# Nanobody Binding to an HTH LysR-Type Domain Protein

The target was an HTH lysR-type domain-containing protein from Loigolactobacillus rennini.

Target sequence: MMQREFDYQLTLRLKRHGVFFGPGVVEVLQLVGQYGSLNAAAQKMGMSYNKAWRIIHHAEKQWAIPLITSSVGGANGGGTQLAPAAKVLIQRYLAFEAAAQQQVDQLFSHYFADIKIGMSEAQMHEK

Starting nanobody, numbered sequentially along the chain: QVQLQESGGGLVQAGGSLRLSCAASGSDFSNSRMGWYRQAPGKQREFVAISKGEFTYIAGSVKGRFTISRDNAKNTVYLQMNSLEPEDTAVYYCNVRKDNSSYWGQGTQVTVSA

This is the structural model for those sequences.
């Protein structure tokens, strides 16, 4: 019960006219808050500055609210901070993710606890 | 290979305190979600608390009594449990999420006597 032969992945993404807020966007925003720099956040995630800017800007457009604020400095994303709305949305997303995982973990156990790697089709039907 | 080492469980009287620790190794978890779930006998595993970066979320049932903190230099997450009640008796599991996968510790027993 505590150890599993295999597990699941859970990716939760909010959508409106397509997906716009999920683990990637949340992580870039969290790193902006931590480092005060979009460029540093992008580097930490192994993505280009332009890509990080695009995913944040898309999320801002879909939320219709700023998620970051920039200060004067102009070079390579320096002087970037989380907007107040971003902190709220990140908090709500993490709470949603944690609660969803609790439920999915129970369901995964219910449907797969007795299934083993290499089990025959006949063995699967015995339950 | 990701490894999680939990510690700090034990027996305590109601109203007492315990601090759980979970040290993670085998990867850089400084930006990973780390946290705690618990499972009482005969019950489903339930969420307790998570930390990711500067953000924390604590289950309503323990809010105000439990707090979560972390030390990124040690890849360690802590659960401070105050004003413990018999209903908090459970096996407490460390959980770490990285790359949309979850990793679980072996669990540490917390027993709160009346």
């Amino acid at each position: 019960m505590m150890q599993r032969e295999f597990d699941y992945q859970l990716t939760l993404r909010l959508k409106r006219h397509g997906v716009f807020f999920g683990p990637g966007v949340v992580e870039v925003l969290q790193l902006v808050g931590q480092y005060g720099s979009l460029n540093a956040a992008a580097q930490k995630m192994g993505m280009s500055y332009n890509k990080a800017w695009r995913i944040i800007h898309h999320a801002e457009k879909q939320w219709a609210i700023p998620l970051i604020t920039s200060s004067v400095g102009g070079a390579n994303g320096g002087g970037t901070q989380l907007a107040p709305a971003a902190k709220v949305l990140i908090q709500r997303y993490l709470a949603f993710e944690a609660a969803a995982q609790q439920q999915v973990d129970q369901l995964f156990s219910h449907y797969f606890a007795d299934i083993k790697i290499g089990m025959s089709e006949a063995q699967m039907h015995e339950k | 290979q990701v490894q999680l080492q939990e510690s700090g469980g034990g027996l305590v009287q109601a109203g007492g305190s315990l601090r759980l620790s979970c040290a993670a190794s085998g990867s850089d978890f400084s930006n990973s979600r780390m946290g705690w779930y618990r499972q009482a006998p005969g019950k489903q595993r339930e969420f307790v608390a998570i930390s990711k970066g500067e953000f924390t979320y604590i289950a309503g049932s323990v809010k105000g009594r439990f707090t979560i903190s972390r030390d990124n230099a040690k890849n360690t997450v802590y659960l401070q449990m105050n004003s413990l009640e018999p209903e908090d008796t459970a096996v407490y599991y460390c959980n770490v999420r990285k790359d949309n996968s979850s990793y679980w510790g072996q669990g540490t027993q917390v027993t709160v006597s009346a």

All structures and binding outcomes described here were computed; none was measured in a laboratory.

## CDR2: Positions 57 and 52

In trial 1, binding to the target was assessed for the Y57S variant, which was predicted to bind less strongly than the incumbent, here the starting design. The incumbent therefore stayed in place. Tyr57, in CDR2, had rested against the target's Ala95, and Ser57 still touched that residue. A likely reason for the loss is that serine, being small and polar, offered less nonpolar surface to the alanine.

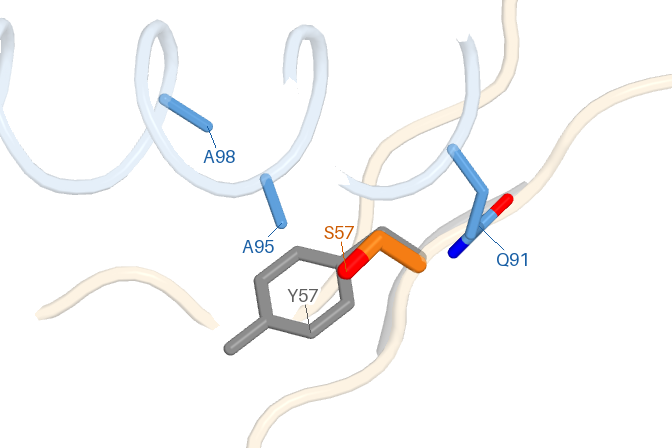
Y57S in close-up, with the old side chain in gray, the new one in orange and the target's Gln91, Ala95 and Ala98 in blue. Each close-up shows one of several predicted models, with close polar atoms joined by dashes; the text goes by what most predictions agree on, which may be fewer bonds.

In trial 2, the binder with K52I was predicted to outbind the incumbent by a wide margin, and it became the new incumbent. Lys52, also in CDR2, had hydrogen-bonded to the target's Gln30 while lying against Gln30 and Leu94. Ile52 gave up the hydrogen bond but kept both packing contacts. The gain probably reflects a nonpolar side chain suiting Leu94 better than a charged one. Elsewhere, the backbone of Gly53 gained a hydrogen bond to target Gln30, while Arg33 lost one to target Gln101.

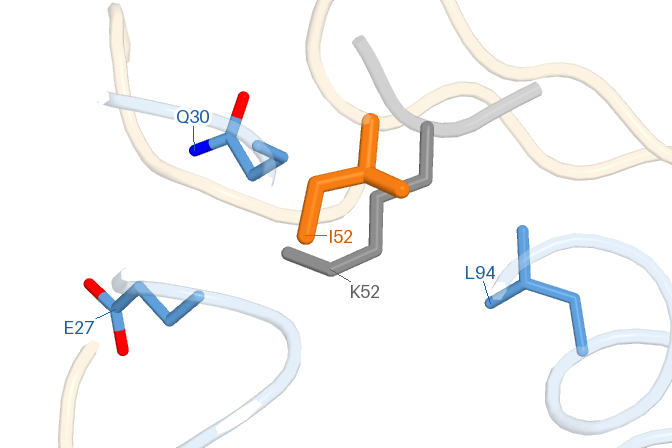
K52I in close-up, with the target's Glu27, Gln30 and Leu94.

## CDR3 and Arg33

In trial 3, the S101R mutant was expected to bind the target about as avidly as the incumbent, which was retained. Ser101, in CDR3, had only grazed the target's Gln9, and Arg101 made no lasting contact at all. With so little interaction on either side of the change, the added bulk and positive charge presumably had nothing to act on.

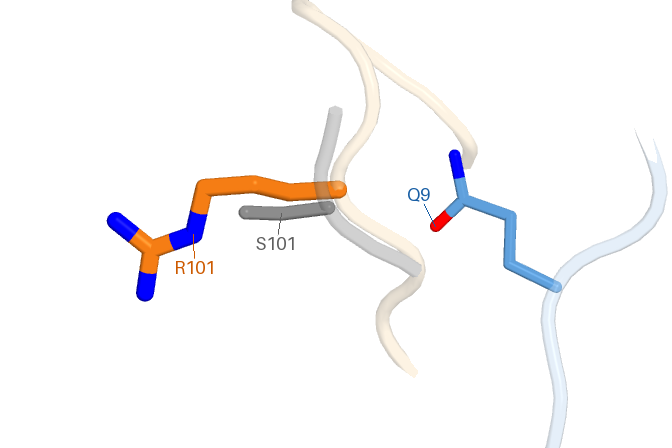
S101R in close-up, with the target's Gln9.

In trial 4, binding was assessed for the R33Q variant, predicted to be far weaker than that of the incumbent, so the mutation was dropped. Arg33, in CDR1, had formed a salt bridge with the target's Glu97. The model could not place the mutant reliably, so no new contacts can be described. The simplest inference is that glutamine, which is neutral, could not replace the charge pairing with Glu97.

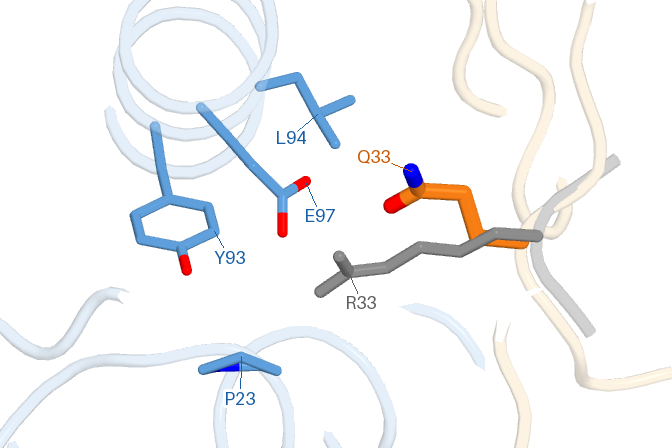
R33Q in close-up, with the target's Pro23, Tyr93, Leu94 and Glu97.

In trial 5, the binder with S101N was predicted to match the incumbent, which again stayed. The slight contact between Ser101 and the target's Gln9 disappeared, and Asn101 found no stable partner. As with arginine at this position, the likely explanation is that the side chain sat too loosely against the target for its chemistry to matter much.

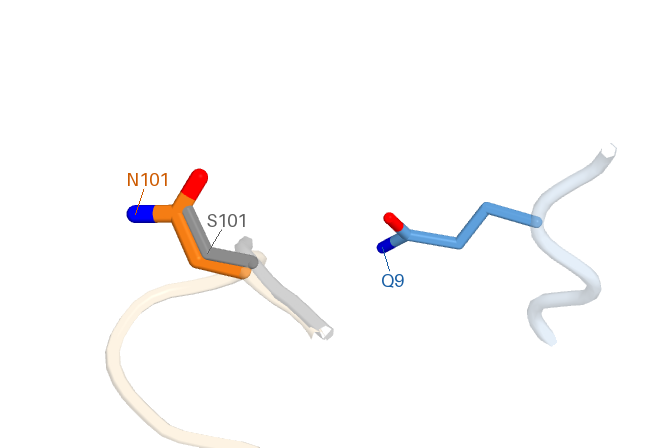
S101N in close-up, with the target's Gln9.

## The CDR2 Loop and Adjoining Positions

In trial 6, the mutant combining G53L, F55Y, N100S and S101D was expected to bind the target far less avidly than the incumbent, and it was not kept. In the incumbent, the backbone of Gly53 hydrogen-bonded to target Gln30, and Phe55 nestled against target Gln30, Leu82, Lys87 and Ile90. Asn100 and Ser101, in CDR3, touched target Gln9 only lightly. The mutant's placement was unreliable, so its contacts cannot be interpreted, and the loss cannot be assigned to any one of the four mutations.

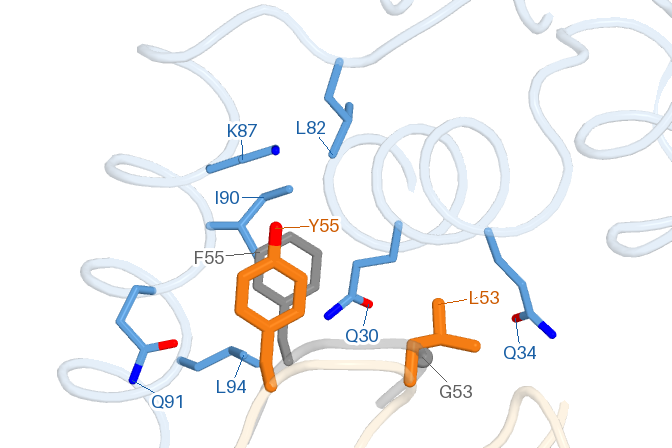
G53L and F55Y in close-up, with the target's Gln30, Gln34, Leu82, Lys87, Ile90, Gln91 and Leu94.

In trial 7, binding was assessed for the I52T variant, which was predicted to bind less strongly than the incumbent, leaving Ile52 in place. Thr52 kept the contacts with the target's Gln30 and Leu94 and even added a hydrogen bond to Gln30. That bond evidently did not compensate in the prediction, perhaps because threonine is more polar than isoleucine beside Leu94. The salt bridge between the binder's Glu54 and target Lys87 was also lost.

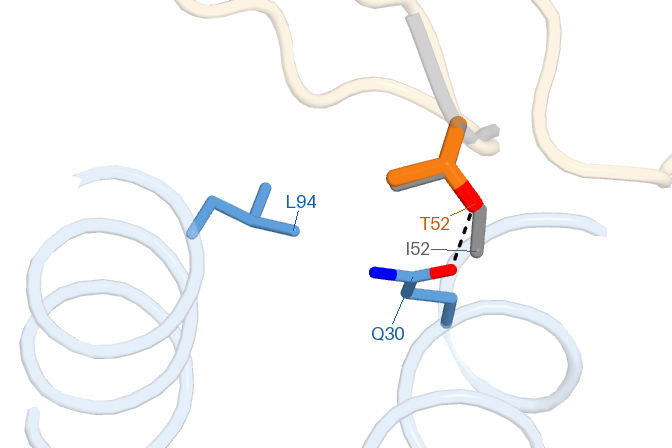
I52T in close-up, with the target's Gln30 and Leu94.

In trial 8, the binder with F55Y was predicted to underperform the incumbent by a wide margin, and Phe55 was retained. Tyr55 lay against the same target residues as before: Gln30, Leu82, Lys87 and Ile90. The local contacts therefore do not explain the size of the loss. Tyrosine's added hydroxyl may have been poorly suited to a partly nonpolar site. Nearby, the Gly53 backbone hydrogen bond to target Gln30 and the salt bridge from Glu54 to target Lys87 both disappeared.

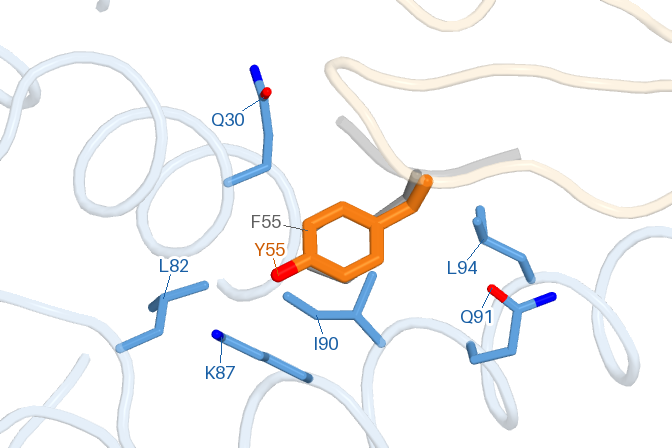
F55Y in close-up, with the target's Gln30, Leu82, Lys87, Ile90, Gln91 and Leu94.

In trial 9, the mutant carrying R33S, F55L, Y57H and R97F was expected to bind far less avidly than the incumbent, which remained unchanged. Before the change, Arg33 and Arg97 each formed a salt bridge with target Glu97, Phe55 covered target Gln30, Leu82, Lys87 and Ile90, and Tyr57 lay on target Ala95 and Ala98. The new complex was not modelled with confidence. Two positive charges facing Glu97 were removed, a plausible contributor, but the four effects cannot be separated.

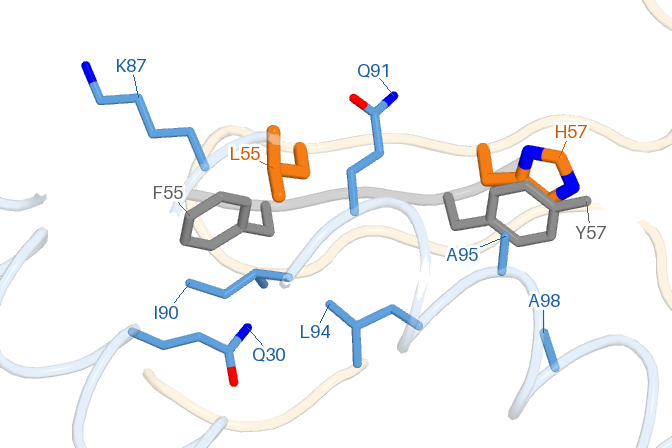
F55L and Y57H in close-up, with the target's Gln30, Lys87, Ile90, Gln91, Leu94, Ala95 and Ala98.

In trial 10, binding was assessed for the I52Q variant, and it was predicted to be weaker than the incumbent's, so Ile52 was kept. Gln52 stayed against target Gln30 but lost contact with target Leu94. A polar side chain was probably a poor substitute for isoleucine near that leucine. Other parts of the binder adjusted: Ser30 gained a hydrogen bond to target Lys44 and Ile50 reached Leu94, while Glu54 lost its salt bridge with target Lys87.

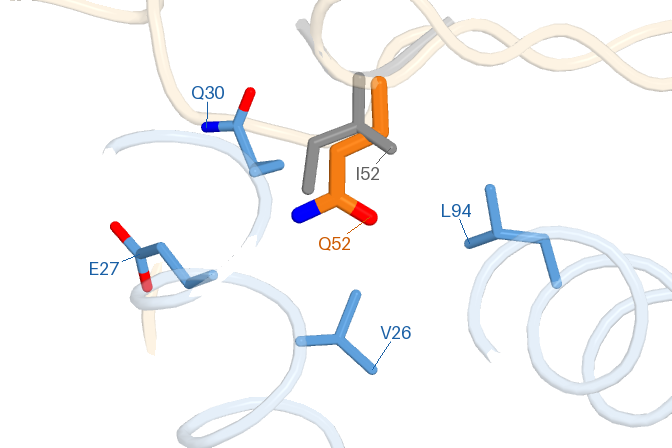
I52Q in close-up, with the target's Val26, Glu27, Gln30 and Leu94.

## Across the Three CDRs

In trial 11, the binder with S30N was predicted to perform on a par with the incumbent, which was retained. Ser30, in CDR1, had made only passing contact with the target's Gln34, Tyr35 and Lys44, and Asn30 made only a faint one with Tyr35. Exchanging one small polar side chain for another seems to have changed little at this lightly used position.

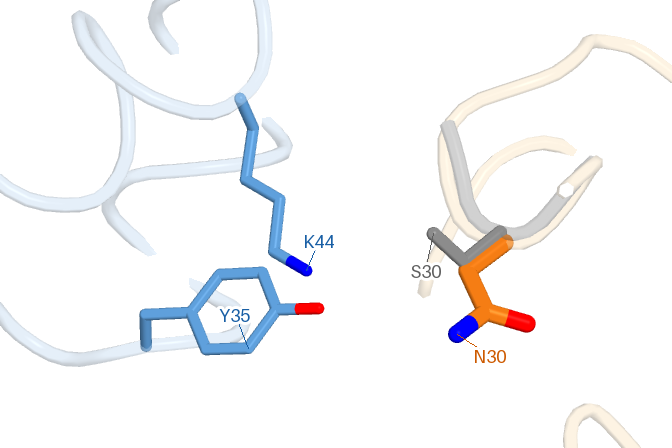
S30N in close-up, with the target's Tyr35 and Lys44.

In trial 12, the F55L mutant was expected to bind the target far less avidly than the incumbent, so Phe55 stayed. Phe55 had covered target Gln30, Leu82, Lys87 and Ile90, whereas Leu55 held on to Ile90 alone. Leucine is nonpolar but smaller and not aromatic, and the lost coverage probably accounts for part of the effect. The salt bridge between the binder's Asp28 and target Lys44 was lost too, as was Ile52's contact with target Leu94.

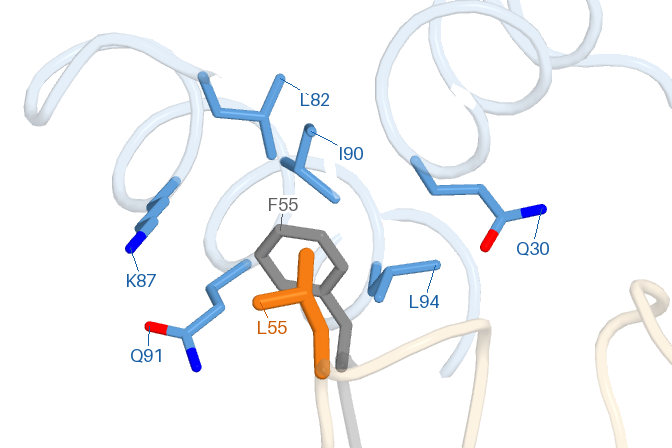
F55L in close-up, with the target's Gln30, Leu82, Lys87, Ile90, Gln91 and Leu94.

In trial 13, binding was assessed for the N100D variant, which was predicted to bind about as strongly as the incumbent and did not displace it. Both Asn100 and Asp100, in CDR3, made just a marginal contact with the target's Gln9. Introducing a negative charge appears to have mattered little where the side chain met the target so weakly.

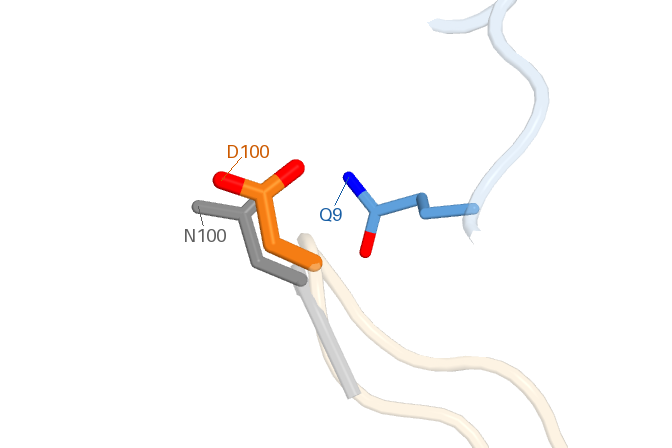
N100D in close-up, with the target's Gln9.

In trial 14, the binder with G53S was predicted to underperform the incumbent, and Gly53 was retained. The glycine's backbone had hydrogen-bonded to target Gln30; in the mutant, the serine side chain made a hydrogen bond to the same residue. Ile50 and Phe55 also gained contact with target Leu94, while the salt bridge from Asp28 to target Lys44 was lost. These mixed changes do not clearly explain the result, though the added side chain may have disturbed the loop's fit.

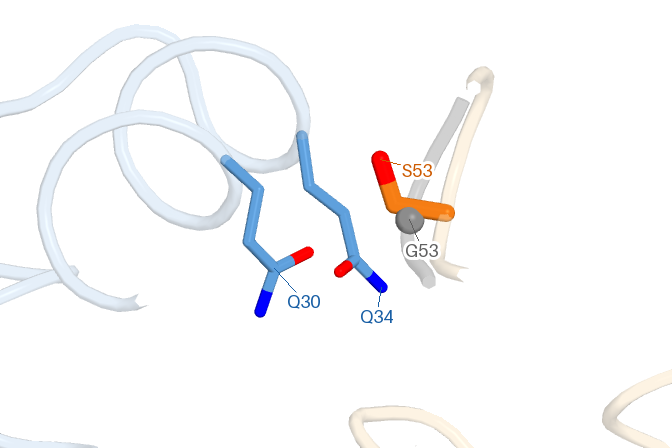
G53S in close-up, with the target's Gln30 and Gln34.

In trial 15, the N31D mutant was expected to bind the target about as avidly as the incumbent, which stayed. Asn31, in CDR1, had hydrogen-bonded to target Glu27 and rested on target Leu31. Asp31 kept the leucine contact but exchanged the other for a backbone hydrogen bond to target Gln30. Losing the link to Glu27 is consistent with two negative charges avoiding each other, and the replacement bond may have offset it.

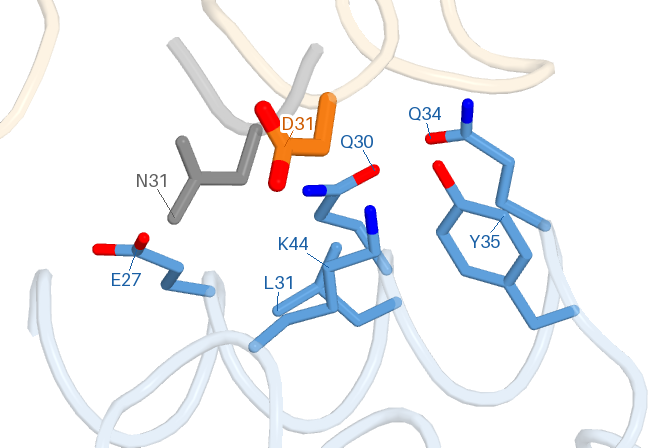
N31D in close-up, with the target's Glu27, Gln30, Leu31, Gln34, Tyr35 and Lys44.

## Position 57 and the CDR1 Edge

In trial 16, binding was assessed for the Y57V variant, which was predicted to bind more strongly than the incumbent and took its place. Tyr57 had lain against target Ala95 and Ala98; Val57 kept Ala95 and exchanged Ala98 for Leu94. Phe55 also gained contact with Leu94. A compact, wholly nonpolar side chain probably suited this patch. The gain was predicted despite the loss of the salt bridge from Asp28 to target Lys44 and of the Gly53 backbone hydrogen bond to target Gln30.

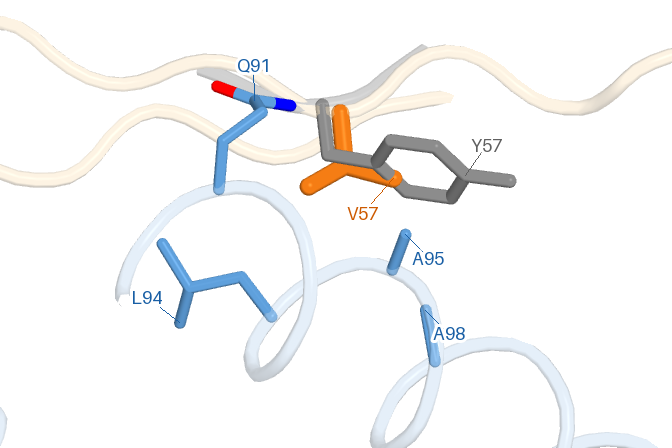
Y57V in close-up, with the target's Gln91, Leu94, Ala95 and Ala98.

In trial 17, the binder with V57F was predicted to underperform the incumbent, so Val57 was kept. Phe57 returned to target Ala95 and Ala98 and left Leu94, and Phe55 lost its own contact with Leu94. The binder's Arg97 regained a salt bridge with target Glu97, without rescuing the prediction. Since phenylalanine is also nonpolar, its larger size is the likelier problem.

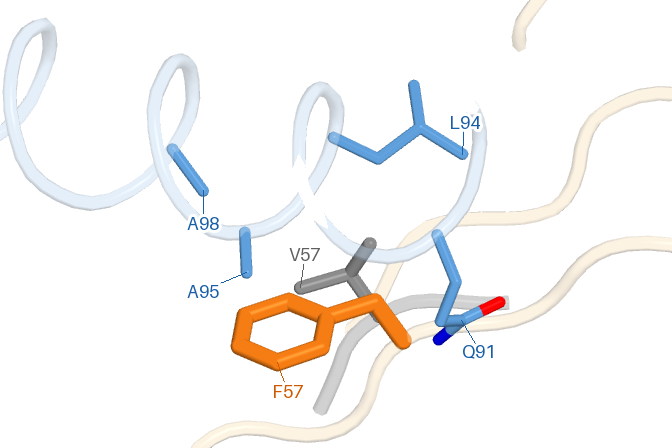
V57F in close-up, with the target's Gln91, Leu94, Ala95 and Ala98.

In trial 18, the mutant combining S30F, I52Y, K98L and D99G was expected to bind the target more avidly than the incumbent, and it was carried forward. Ser30 had only brushed target Gln34, whereas Phe30 lay against target Leu31, Gln34, Tyr35 and Lys44. Tyr52 kept Ile52's contacts with target Gln30 and Leu94. Positions 98 and 99, in CDR3, had no lasting target contact before or after. Phe30's larger nonpolar surface offers a plausible reason for the gain, but the four mutations were not separated. The salt bridge between Asp28 and target Lys44 also returned.

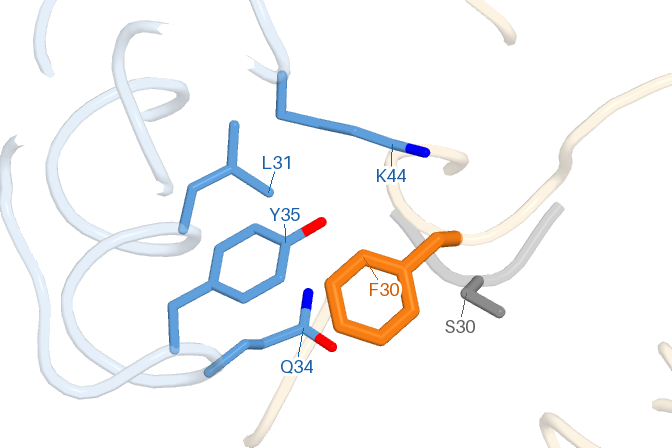
S30F in close-up, with the target's Leu31, Gln34, Tyr35 and Lys44.

## The Final Complex

The overall best design was the one from trial 18. It differed from the start by S30F, K52Y, Y57V, K98L and D99G, and was predicted to bind far more strongly, through a confidently modelled interface.

Final design: QVQLQESGGGLVQAGGSLRLSCAASGSDFFNSRMGWYRQAPGKQREFVAISYGEFTVIAGSVKGRFTISRDNAKNTVYLQMNSLEPEDTAVYYCNVRLGNSSYWGQGTQVTVSA

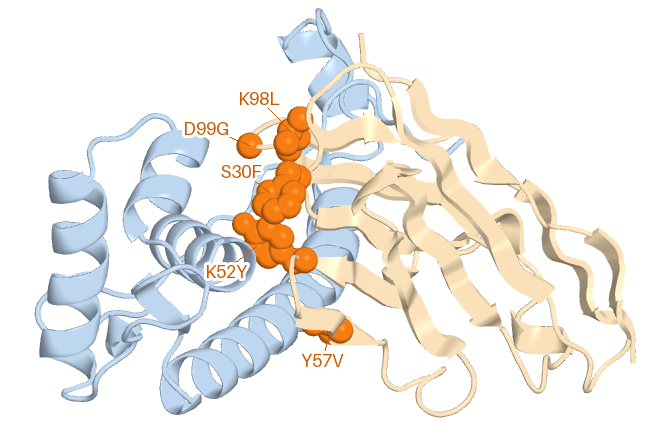
The whole final complex, with the target in pale blue, the binder in pale orange and the side chains that differ from the start as orange spheres.

## What This Target Wants from a Binder

The predictions favored a CDR2 that presents nonpolar surface to the target's helices, supported by a positive charge from CDR1. Phenylalanine at position 55 was the clearest requirement: it covered target Gln30, Leu82, Lys87 and Ile90, and both tyrosine and leucine there were predicted to be much worse. A binder should keep the full aromatic ring and avoid adding a hydroxyl.

At position 52, facing target Gln30 and Leu94, isoleucine was favored over lysine, threonine and glutamine. Hydrogen bonding to Gln30 did not make up for a less suitable side chain. Tyrosine was compatible with the best design, but it was never compared with isoleucine on its own. At position 57, near target Leu94 and Ala95, compact, nonpolar valine was favored over tyrosine and phenylalanine, and serine fared worse than tyrosine. Glycine was preferred to serine at position 53.

Arginine at position 33 should be kept to pair with target Glu97, since neutral glutamine was predicted to be far worse. At position 30, asparagine was no better than serine, while phenylalanine reached target Leu31, Gln34, Tyr35 and Lys44 in the best design. It is a promising choice, though its separate contribution is unknown.

Positions 100 and 101 tolerated the single mutations tried, so they offered little leverage. The salt bridge from Asp28 to target Lys44 came and went without tracking the outcomes, and the one from Glu54 to target Lys87 was never tested directly. The predictions therefore favor securing Phe55, Arg33 and the nonpolar contacts around Leu94 before pursuing extra polar contacts at the edges.